# Antibody Fv replacements against a Rhizobium response regulator

The target was a response regulator transcription factor from Rhizobium, possibly a single domain of it.

Target sequence: MQDTTIHITPREKEVLQLQCEGKTAAEMSTILSLSAHTVRTYQARIKEKAGVYKDTALVAFAFRHGWVE

Starting Fv, numbered sequentially along each chain: VH: QVQLQESGPGLVKPSETLSLTCSVSGASISDGGNIWIRQPAGKGLEWIGRFPFRLDTDYNPSLRSRVTMSVDTSKNQFSLKLTSVTAADTAVYYCARLDYIEETGRFFEYWGQGTLVTVSS VL: DIQMTQSPATLSASVGDRVSITCRASQSIGKRLAWYQQKPGKAPKLLIYKASTLQSGVPSRFSGSGSGSEFTLTISSLQPDDFAIYYCQQRGISTSTFGQGTKVEIK

Predicted complex (target, then binder):
């Protein structure tokens, strides 16, 4: 099996971590000083890179693969 | 039971490359975060890097130019290479894993026993 | 990088004492803080993660508190097995840093 590395930017990692802590998009927007649109854009990019289609699946994926704590 | 074991040469000459492997049993290398830490004798712990499966590794900035981490899924192992070593790189090297335990919703961190690598002529 | 400063560097105590170790981060880290115990010749043992969550198998006399930039590890009644070096660790989103350690030794 070939090892394919997924590139997550620093801002995408911040969004992913907060999402996995249970923050809403509005809460993330306030914490990170980003628009809600921008937060949703980062979430969409992370899902596409991970190959998942739902936010709950992304959270499970991130914990299972050790992407977040 | 999840167990980790470091392996590699215990003596490395200055300017050469330090190479270590962590063998993992009882868990899949794809199911957690893979970590290297080191500790010089009588000193504190130094985080080297964390390499989750298929995610870009973040390395300690002071070591980034010399360090590479990698995985071998067929052997269920992850590895560390540190180039251009000096006596300052003499330390006990530990591998570790942080695993999410889905049944409990909690994390558990496993450590190897550590291996001493001495950099000497 | 986030600097982690532990205090005290050395703590002398007797069996049965309540002891506390403080760890301060150079910037806010939320609750991304872990505590470790290490005995001579052994690997570190994770005690607490997420500032206050006890790892399975760790005695309940250990507890952690704090958030943001100041954190405390407390041992409610020191036992002979607890004389060791303790480290805090910030577990940042990108990188991680350990404190310099606190040695808890027999008074």
């Amino acid at each position: 099996m070939q090892d394919t590395t997924i590139h997550i930017t620093p801002r995408e990692k911040e969004v992913l971590q907060l999402q996995c802590e249970g923050k809403t998009a509005a809460e993330m927007s306030t914490i990170l000083s980003l628009s809600a649109h921008t937060v949703r854009t980062y979430q969409a990019r992370i899902k596409e890179k991970a190959g998942v289609y739902k936010d709950t699946a992304l959270v499970a994926f991130a914990f299972r693969h050790g992407w977040v704590e | 039971q999840v167990q980790l074991q470091e392996s590699g040469p215990g003596l490395v000459k200055p300017s050469e490359t330090l190479s270590l492997t962590c063998s993992v049993s009882g868990a899949s290398i794809s199911d957690g975060g893979n970590i290297w830490i080191r500790q010089p004798a009588g000193k504190g712990l130094e985080w080297i890097g964390r390499f989750p499966f298929r995610l870009d590794t973040d390395y300690n900035p002071s070591l980034r130019s010399r360090v590479t981490m990698s995985v071998d899924t067929s052997k269920n192992q992850f590895s560390l290479k540190l180039t251009s070593v000096t006596a300052a790189d003499t330390a006990v090297y530990y591998c570790a894993r942080l695993d999410y335990i889905e049944e409990t919703g909690r994390f558990f961190e496993y450590w190897g026993q550590g291996t001493l690598v001495t950099v000497s002529s | 990088d986030i600097q982690m400063t532990q205090s005290p560097a050395t703590l002398s105590a007797s069996v049965g004492d309540r002891v506390s170790i403080t760890c301060r981060a150079s910037q806010s880290i939320g609750k991304r803080l872990a505590w470790y115990q290490q005995k001579p010749g052994k690997a570190p043992k994770l005690l607490i993660y997420k500032a206050s969550t006890l790892q399975s198998g760790v005695p309940s006399r250990f507890s952690g508190s704090g958030s943001g930039s100041e954190f405390t590890l407390t041992i409610s009644s020191l036992q002979p097995d607890d004389f060791a070096i303790y480290y805090c660790q910030q577990r940042g989103i990108s990188t991680s840093t350990f404190g310099q350690g606190t040695k808890v030794e027999i008074k």

All structures and effects described here came from computation, and none was measured in the laboratory.

1. Replacement of heavy Asp31 to Tyr left predicted affinity about the same. In CDR-H1, the aspartate had only grazed target Arg64, whereas the tyrosine lay against target Arg64 and His65. Contacts also shifted elsewhere, including a new salt bridge from heavy Glu102 to target Arg64, but brought no net benefit. The starting design remained the current lead.

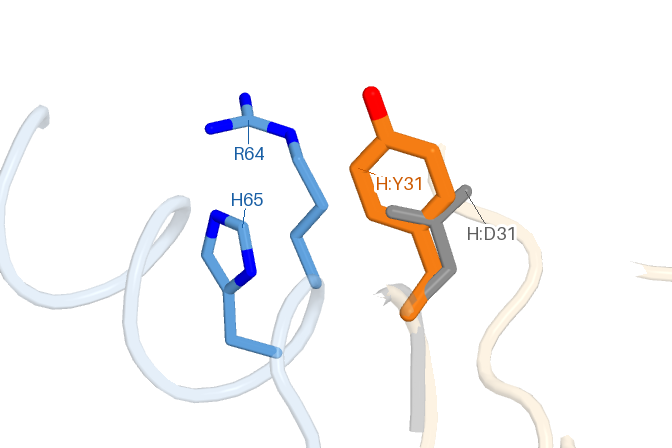
Heavy Asp31 to Tyr, with the old side chain in gray, the new one in orange, and target Arg64 and His65 in blue. In every panel, a dashed line is a polar contact in that particular model; only those that persist from model to model count as bonds in the text.

2. Heavy Gly32 to Tyr gave a much lower predicted affinity. This CDR-H1 glycine had formed a backbone-to-backbone hydrogen bond with target Arg64, and the variant could not be placed reliably on the target. Such a close approach of the two main chains probably left no room for an aromatic ring.

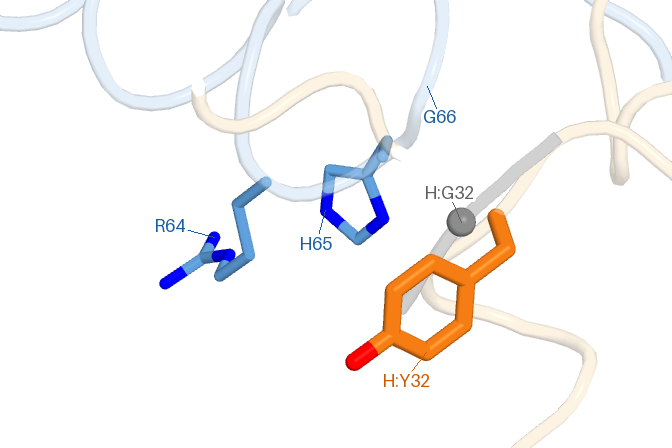
Heavy Gly32 to Tyr, superimposed on the earlier design's pose, with target Arg64, His65 and Gly66.

3. Heavy Gly32 to Ser was expected to make little difference. Serine gave up the backbone hydrogen bond and lightly brushed target Arg64, His65 and Gly66, while heavy Asp56 stopped packing against target His7. A small side chain appeared tolerable here, but the replacement was not kept.

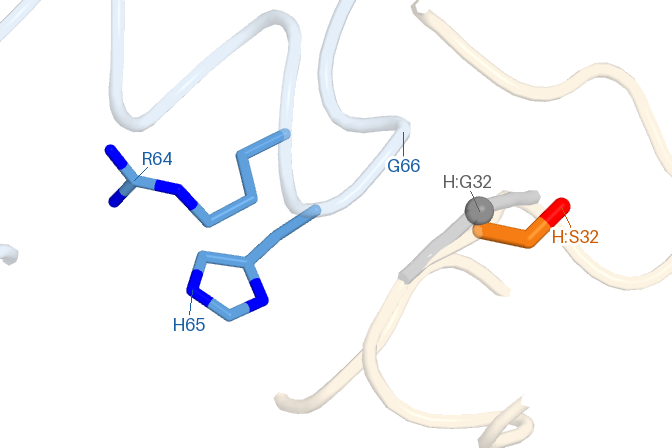
Heavy Gly32 to Ser beside target Arg64, His65 and Gly66.

4. Predicted affinity was lower with heavy Asp56 to Trp. In CDR-H2, the aspartate had paired its backbone with that of target Ile6, and had both hydrogen-bonded to and rested against target His7. The variant had no dependable binding geometry, so poor accommodation of the bulky indole was only a possible explanation.

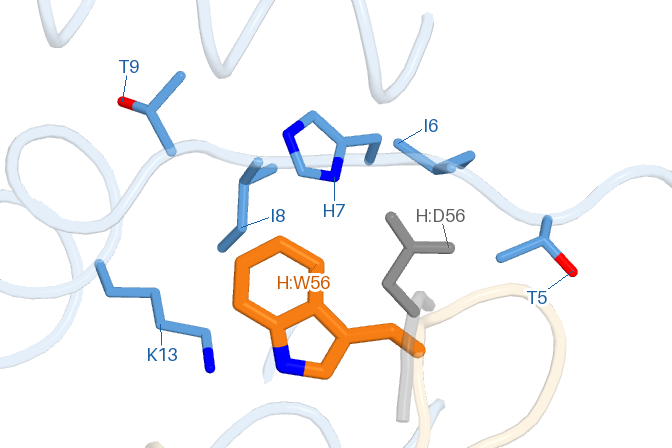
Heavy Asp56 to Trp with target Thr5, Ile6, His7, Ile8, Thr9 and Lys13.

5. Heavy Gly32 to His was expected to hurt binding. Where glycine had bonded to the backbone of target Arg64, the placement of the histidine variant was uncertain. Together with the tyrosine and serine trials, this suggested a size limit that even a polar ring exceeded.

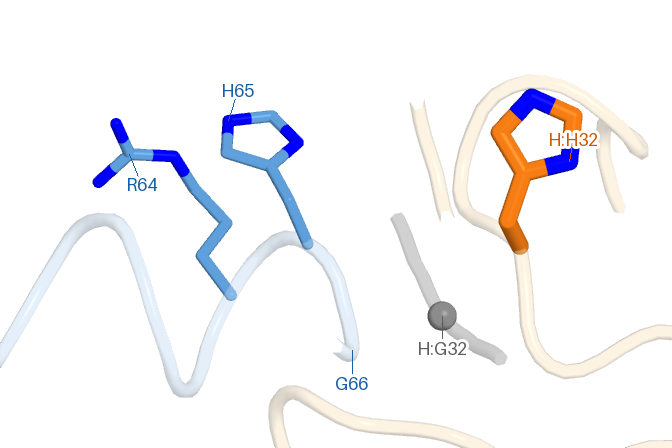
Heavy Gly32 to His near target Arg64, His65 and Gly66.

6. With heavy Thr57 to Pro, predicted affinity was higher. Neither residue made a persistent contact with the target, but nearby heavy Phe51 now packed against target Thr5, and heavy Asp56 gained a hydrogen bond to the same threonine. Proline restricts backbone rotation and may have held CDR-H2 in a shape suited to the target's N-terminal loop. This variant became the current lead.

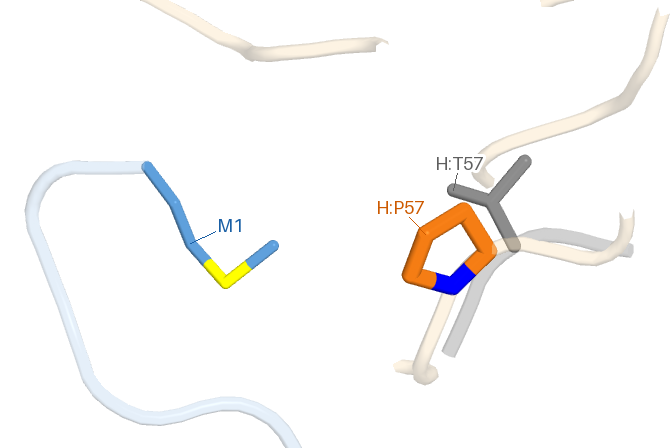
Heavy Thr57 to Pro, shown with target Met1.

7. Heavy Gly32 to Glu was expected to hurt severely. In the current lead, the glycine only skimmed target Arg64, His65 and Gly66, and with glutamate no reliable complex emerged. A carboxylate can pair with arginine, but the difficulty of fitting a long, charged side chain here probably outweighed any attraction.

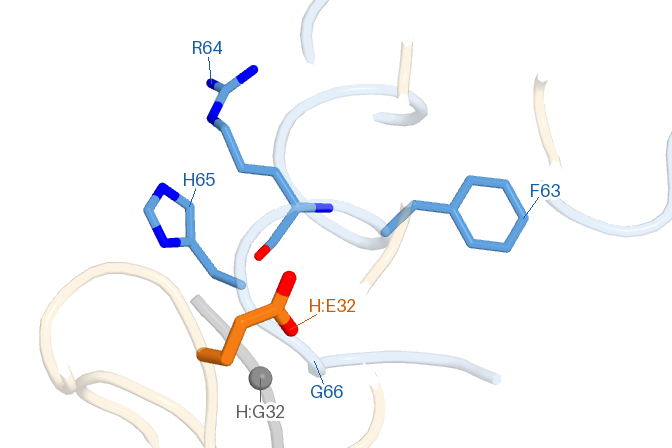
Heavy Gly32 to Glu with target Phe63, Arg64, His65 and Gly66.

8. Heavy Phe51 to Arg lowered predicted affinity. The phenyl ring had rested on target Thr5, which the arginine scarcely reached, and a salt bridge between heavy Glu102 and target Arg64 did not compensate. A flat, nonpolar ring was probably a better partner for the threonine than a flexible, charged chain.

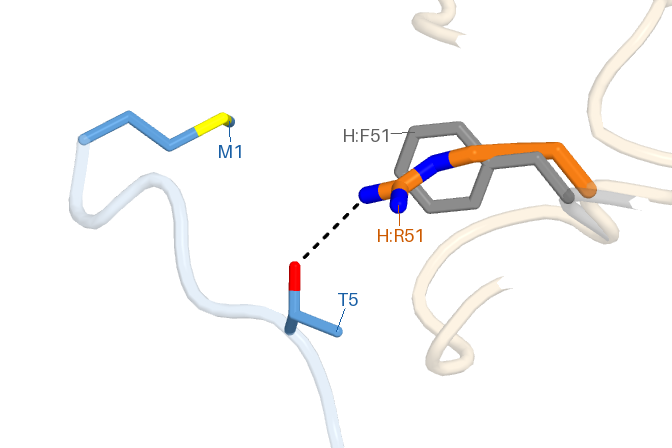
Heavy Phe51 to Arg alongside target Met1 and Thr5.

9. Predicted affinity was far lower after heavy Phe53 to Leu. Phenylalanine had packed against target His65 and made a backbone hydrogen bond to target Trp67, whereas leucine made only glancing contact with either. Heavy Phe51 and Asp56 also lost their hold on target Thr5, and heavy Asp56 its backbone pairing with target Ile6. The ring therefore seemed to help seat the whole loop, a role that hydrophobicity alone did not fill.

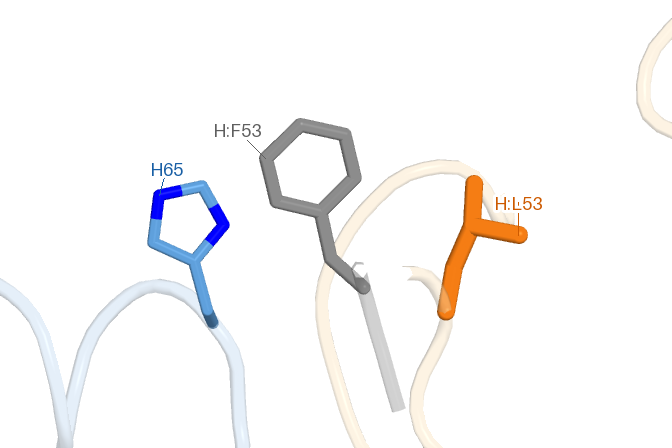
Heavy Phe53 to Leu next to target His65.

10. Heavy Gly32 to Ala was predicted to be roughly neutral. Like glycine, alanine lay in marginal contact with target Arg64, His65 and Gly66. Heavy Pro52 lost its packing against target Gly66, while heavy Glu102 paired with target Arg64. As with serine, a small side chain seemed to fit without helping, and glycine was retained.

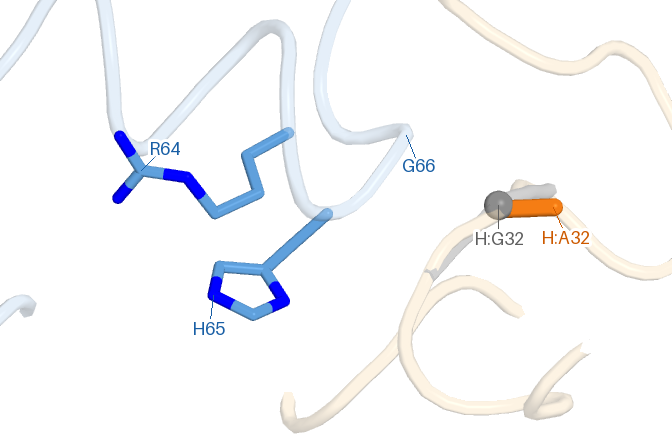
Heavy Gly32 to Ala with target Arg64, His65 and Gly66.

11. Heavy Arg54 to Trp was expected to hurt binding greatly. The arginine had lain against target Ile6 and shared a main-chain hydrogen bond with it. No trustworthy arrangement was obtained for the variant, although a rigid indole might plausibly have obstructed a backbone pairing that the flexible arginine allowed.

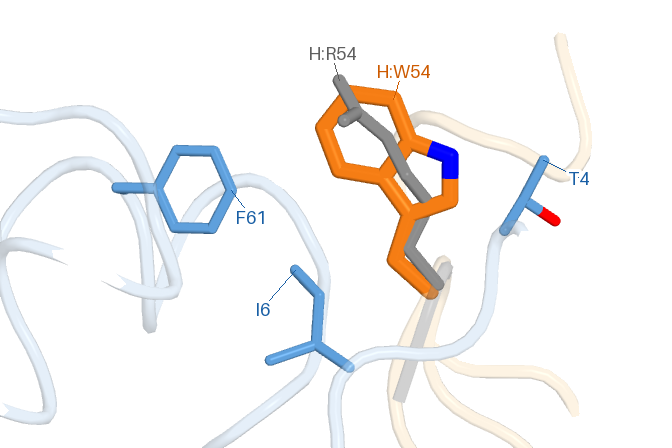
Heavy Arg54 to Trp near target Thr4, Ile6 and Phe61.

12. Heavy Phe107 to Ile lowered predicted affinity sharply. This CDR-H3 ring had packed against target Phe63 and Glu69, but isoleucine kept no lasting target contact, probably because the shorter, branched side chain could not span the gap. Several CDR-H2 contacts with target Thr5 and His7 were lost as well.

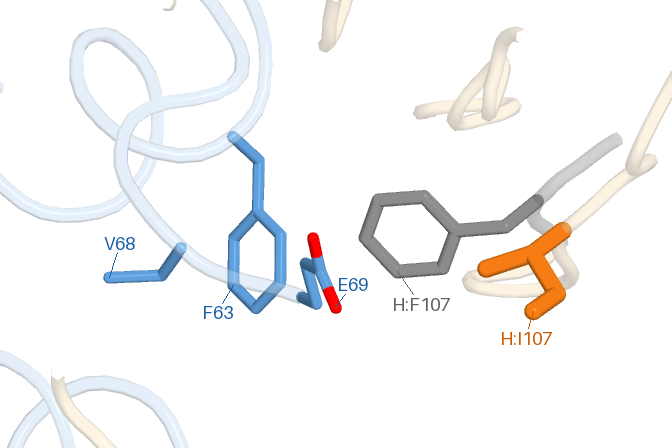
Heavy Phe107 to Ile with target Phe63, Val68 and Glu69.

13. Predicted affinity was essentially unchanged by heavy Asp56 to His. Histidine preserved the backbone pairing with target Ile6 and the packing against target His7, but exchanged hydrogen bonds to target Thr5 and His7 for one to the backbone of target Ile8. Elsewhere, heavy Phe51 lost its packing against target Thr5, and heavy Arg50 settled against target Glu69 while nearing the like charge of target Lys13. Gains and losses apparently cancelled, and aspartate stayed.

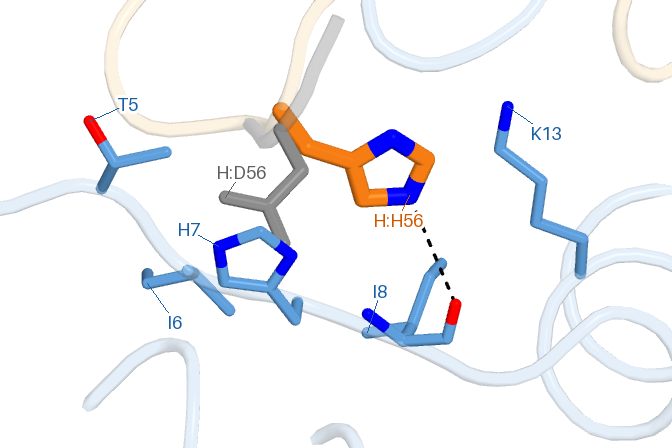
Heavy Asp56 to His among target Thr5, Ile6, His7, Ile8 and Lys13.

14. Heavy Asp56 to Tyr was expected to hurt. Tyrosine leaned on target Thr5 and His7 but made none of the aspartate's hydrogen bonds, including the backbone link to target Ile6. With histidine tolerated and tryptophan disfavored, this position seemed to depend on hydrogen bonding that the larger rings could not maintain.

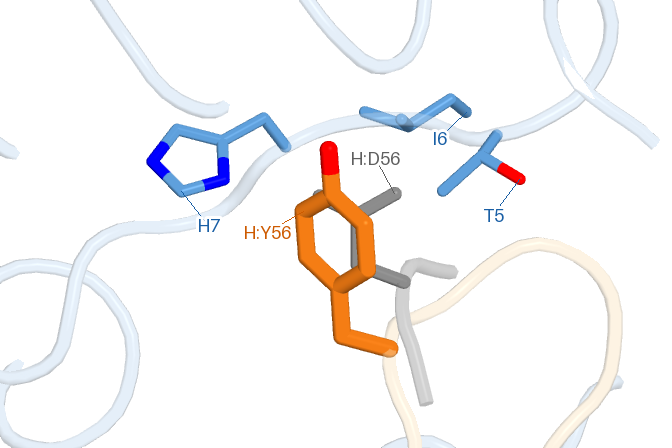
Heavy Asp56 to Tyr beside target Thr5, Ile6 and His7.

15. Heavy Asp31 to Gly had no clear effect on predicted affinity. Both residues made only faint contact with target Arg64 and His65. Heavy Ser30 lost its backbone hydrogen bond to target His65, and heavy Glu102 again paired with target Arg64. Since neither enlarging nor removing the side chain mattered, it probably contributed little, and the current lead stood.

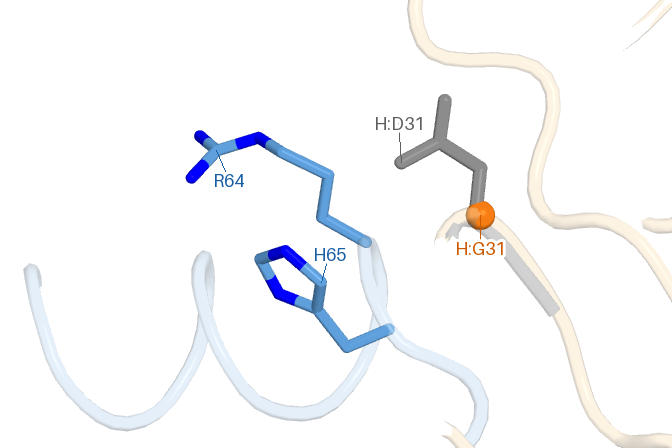
Heavy Asp31 to Gly with target Arg64 and His65.

16. Light Ser94 to Leu was expected to help. In CDR-L3, serine had hardly reached target Lys13, whereas leucine fitted against Pro10, Lys13 and Glu14 on a target helix. The proline ring and the aliphatic stems of the charged residues likely offered it a nonpolar patch. Heavy Leu55 also gained packing against target Lys13, and heavy Asp56 added hydrogen bonds to target Ile8 and Lys13. The replacement joined heavy Pro57 in the current lead.

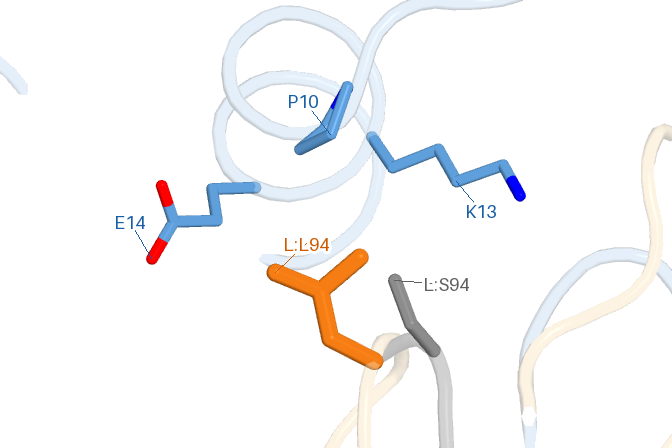
Light Ser94 to Leu with target Pro10, Lys13 and Glu14.

17. Heavy Gly33 to Ala gave a higher predicted affinity and was kept. Both residues merely brushed target Gly66, so direct contact did not explain the gain. Heavy Gly32 formed a main-chain hydrogen bond with target His65, heavy Arg54 packed against that histidine, and heavy Phe107 reached target Gly66. In exchange, heavy Ser30 lost its bond to target His65, heavy Arg50 its salt bridge with target Glu69, and heavy Pro52 its packing against target Gly66. The added methyl group may have steadied CDR-H1 in a better-fitting shape.

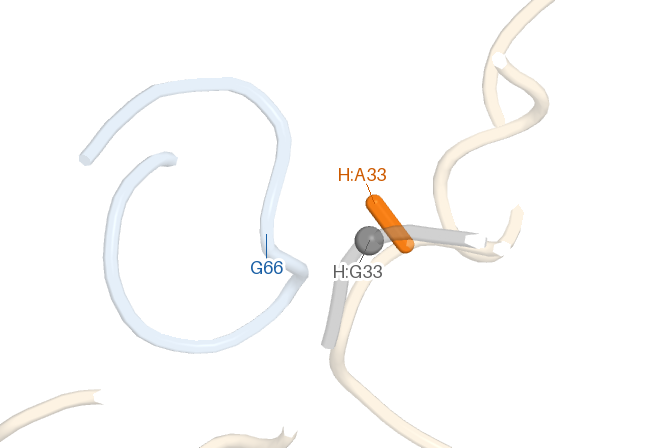
Heavy Gly33 to Ala near target Gly66.

The best design combined heavy Thr57 to Pro, light Ser94 to Leu and heavy Gly33 to Ala. Its predicted affinity was far higher than that of the starting Fv, and its interface was modelled with confidence.

Final sequence: VH: QVQLQESGPGLVKPSETLSLTCSVSGASISDGANIWIRQPAGKGLEWIGRFPFRLDPDYNPSLRSRVTMSVDTSKNQFSLKLTSVTAADTAVYYCARLDYIEETGRFFEYWGQGTLVTVSS VL: DIQMTQSPATLSASVGDRVSITCRASQSIGKRLAWYQQKPGKAPKLLIYKASTLQSGVPSRFSGSGSGSEFTLTISSLQPDDFAIYYCQQRGILTSTFGQGTKVEIK

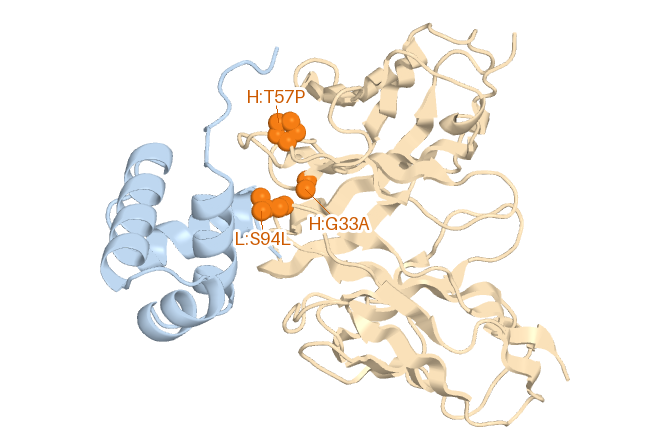
The whole final complex, with the target in pale blue, the binder in pale orange and the side chains that differ from the start as orange spheres.

Overall, the predictions favored a binder whose CDR-H2 paired with the backbone of target Ile6 through heavy Arg54 and Asp56. They favored aromatic rings at heavy positions 51, 53 and 107, against target Thr5, His65 and Phe63 respectively, and a compact hydrogen-bonding residue, Asp or His, at heavy 56. Nonpolar leucine was preferred at light 94, facing the target helix, as were proline at heavy 57 and alanine at heavy 33, which probably shaped their loops. The final model also placed heavy Leu55 against target Ile8, Lys13 and Trp67, with salt bridges from heavy Asp58, light Arg32 and light Arg91 to target Lys13, Glu21 and Glu69 respectively, although these binder positions were never varied.

The predictions disfavored side chains bulkier than Ala or Ser at heavy 32, tryptophan at heavy 54, large aromatics at heavy 56, arginine at heavy 51, and aliphatic substitutes for the rings at heavy 53 and 107. Heavy 31 was indifferent to the replacements tried, and the salt bridge from heavy Glu102 to target Arg64 arose only in neutral or poorer variants, so an added contact alone was no assurance of higher predicted affinity.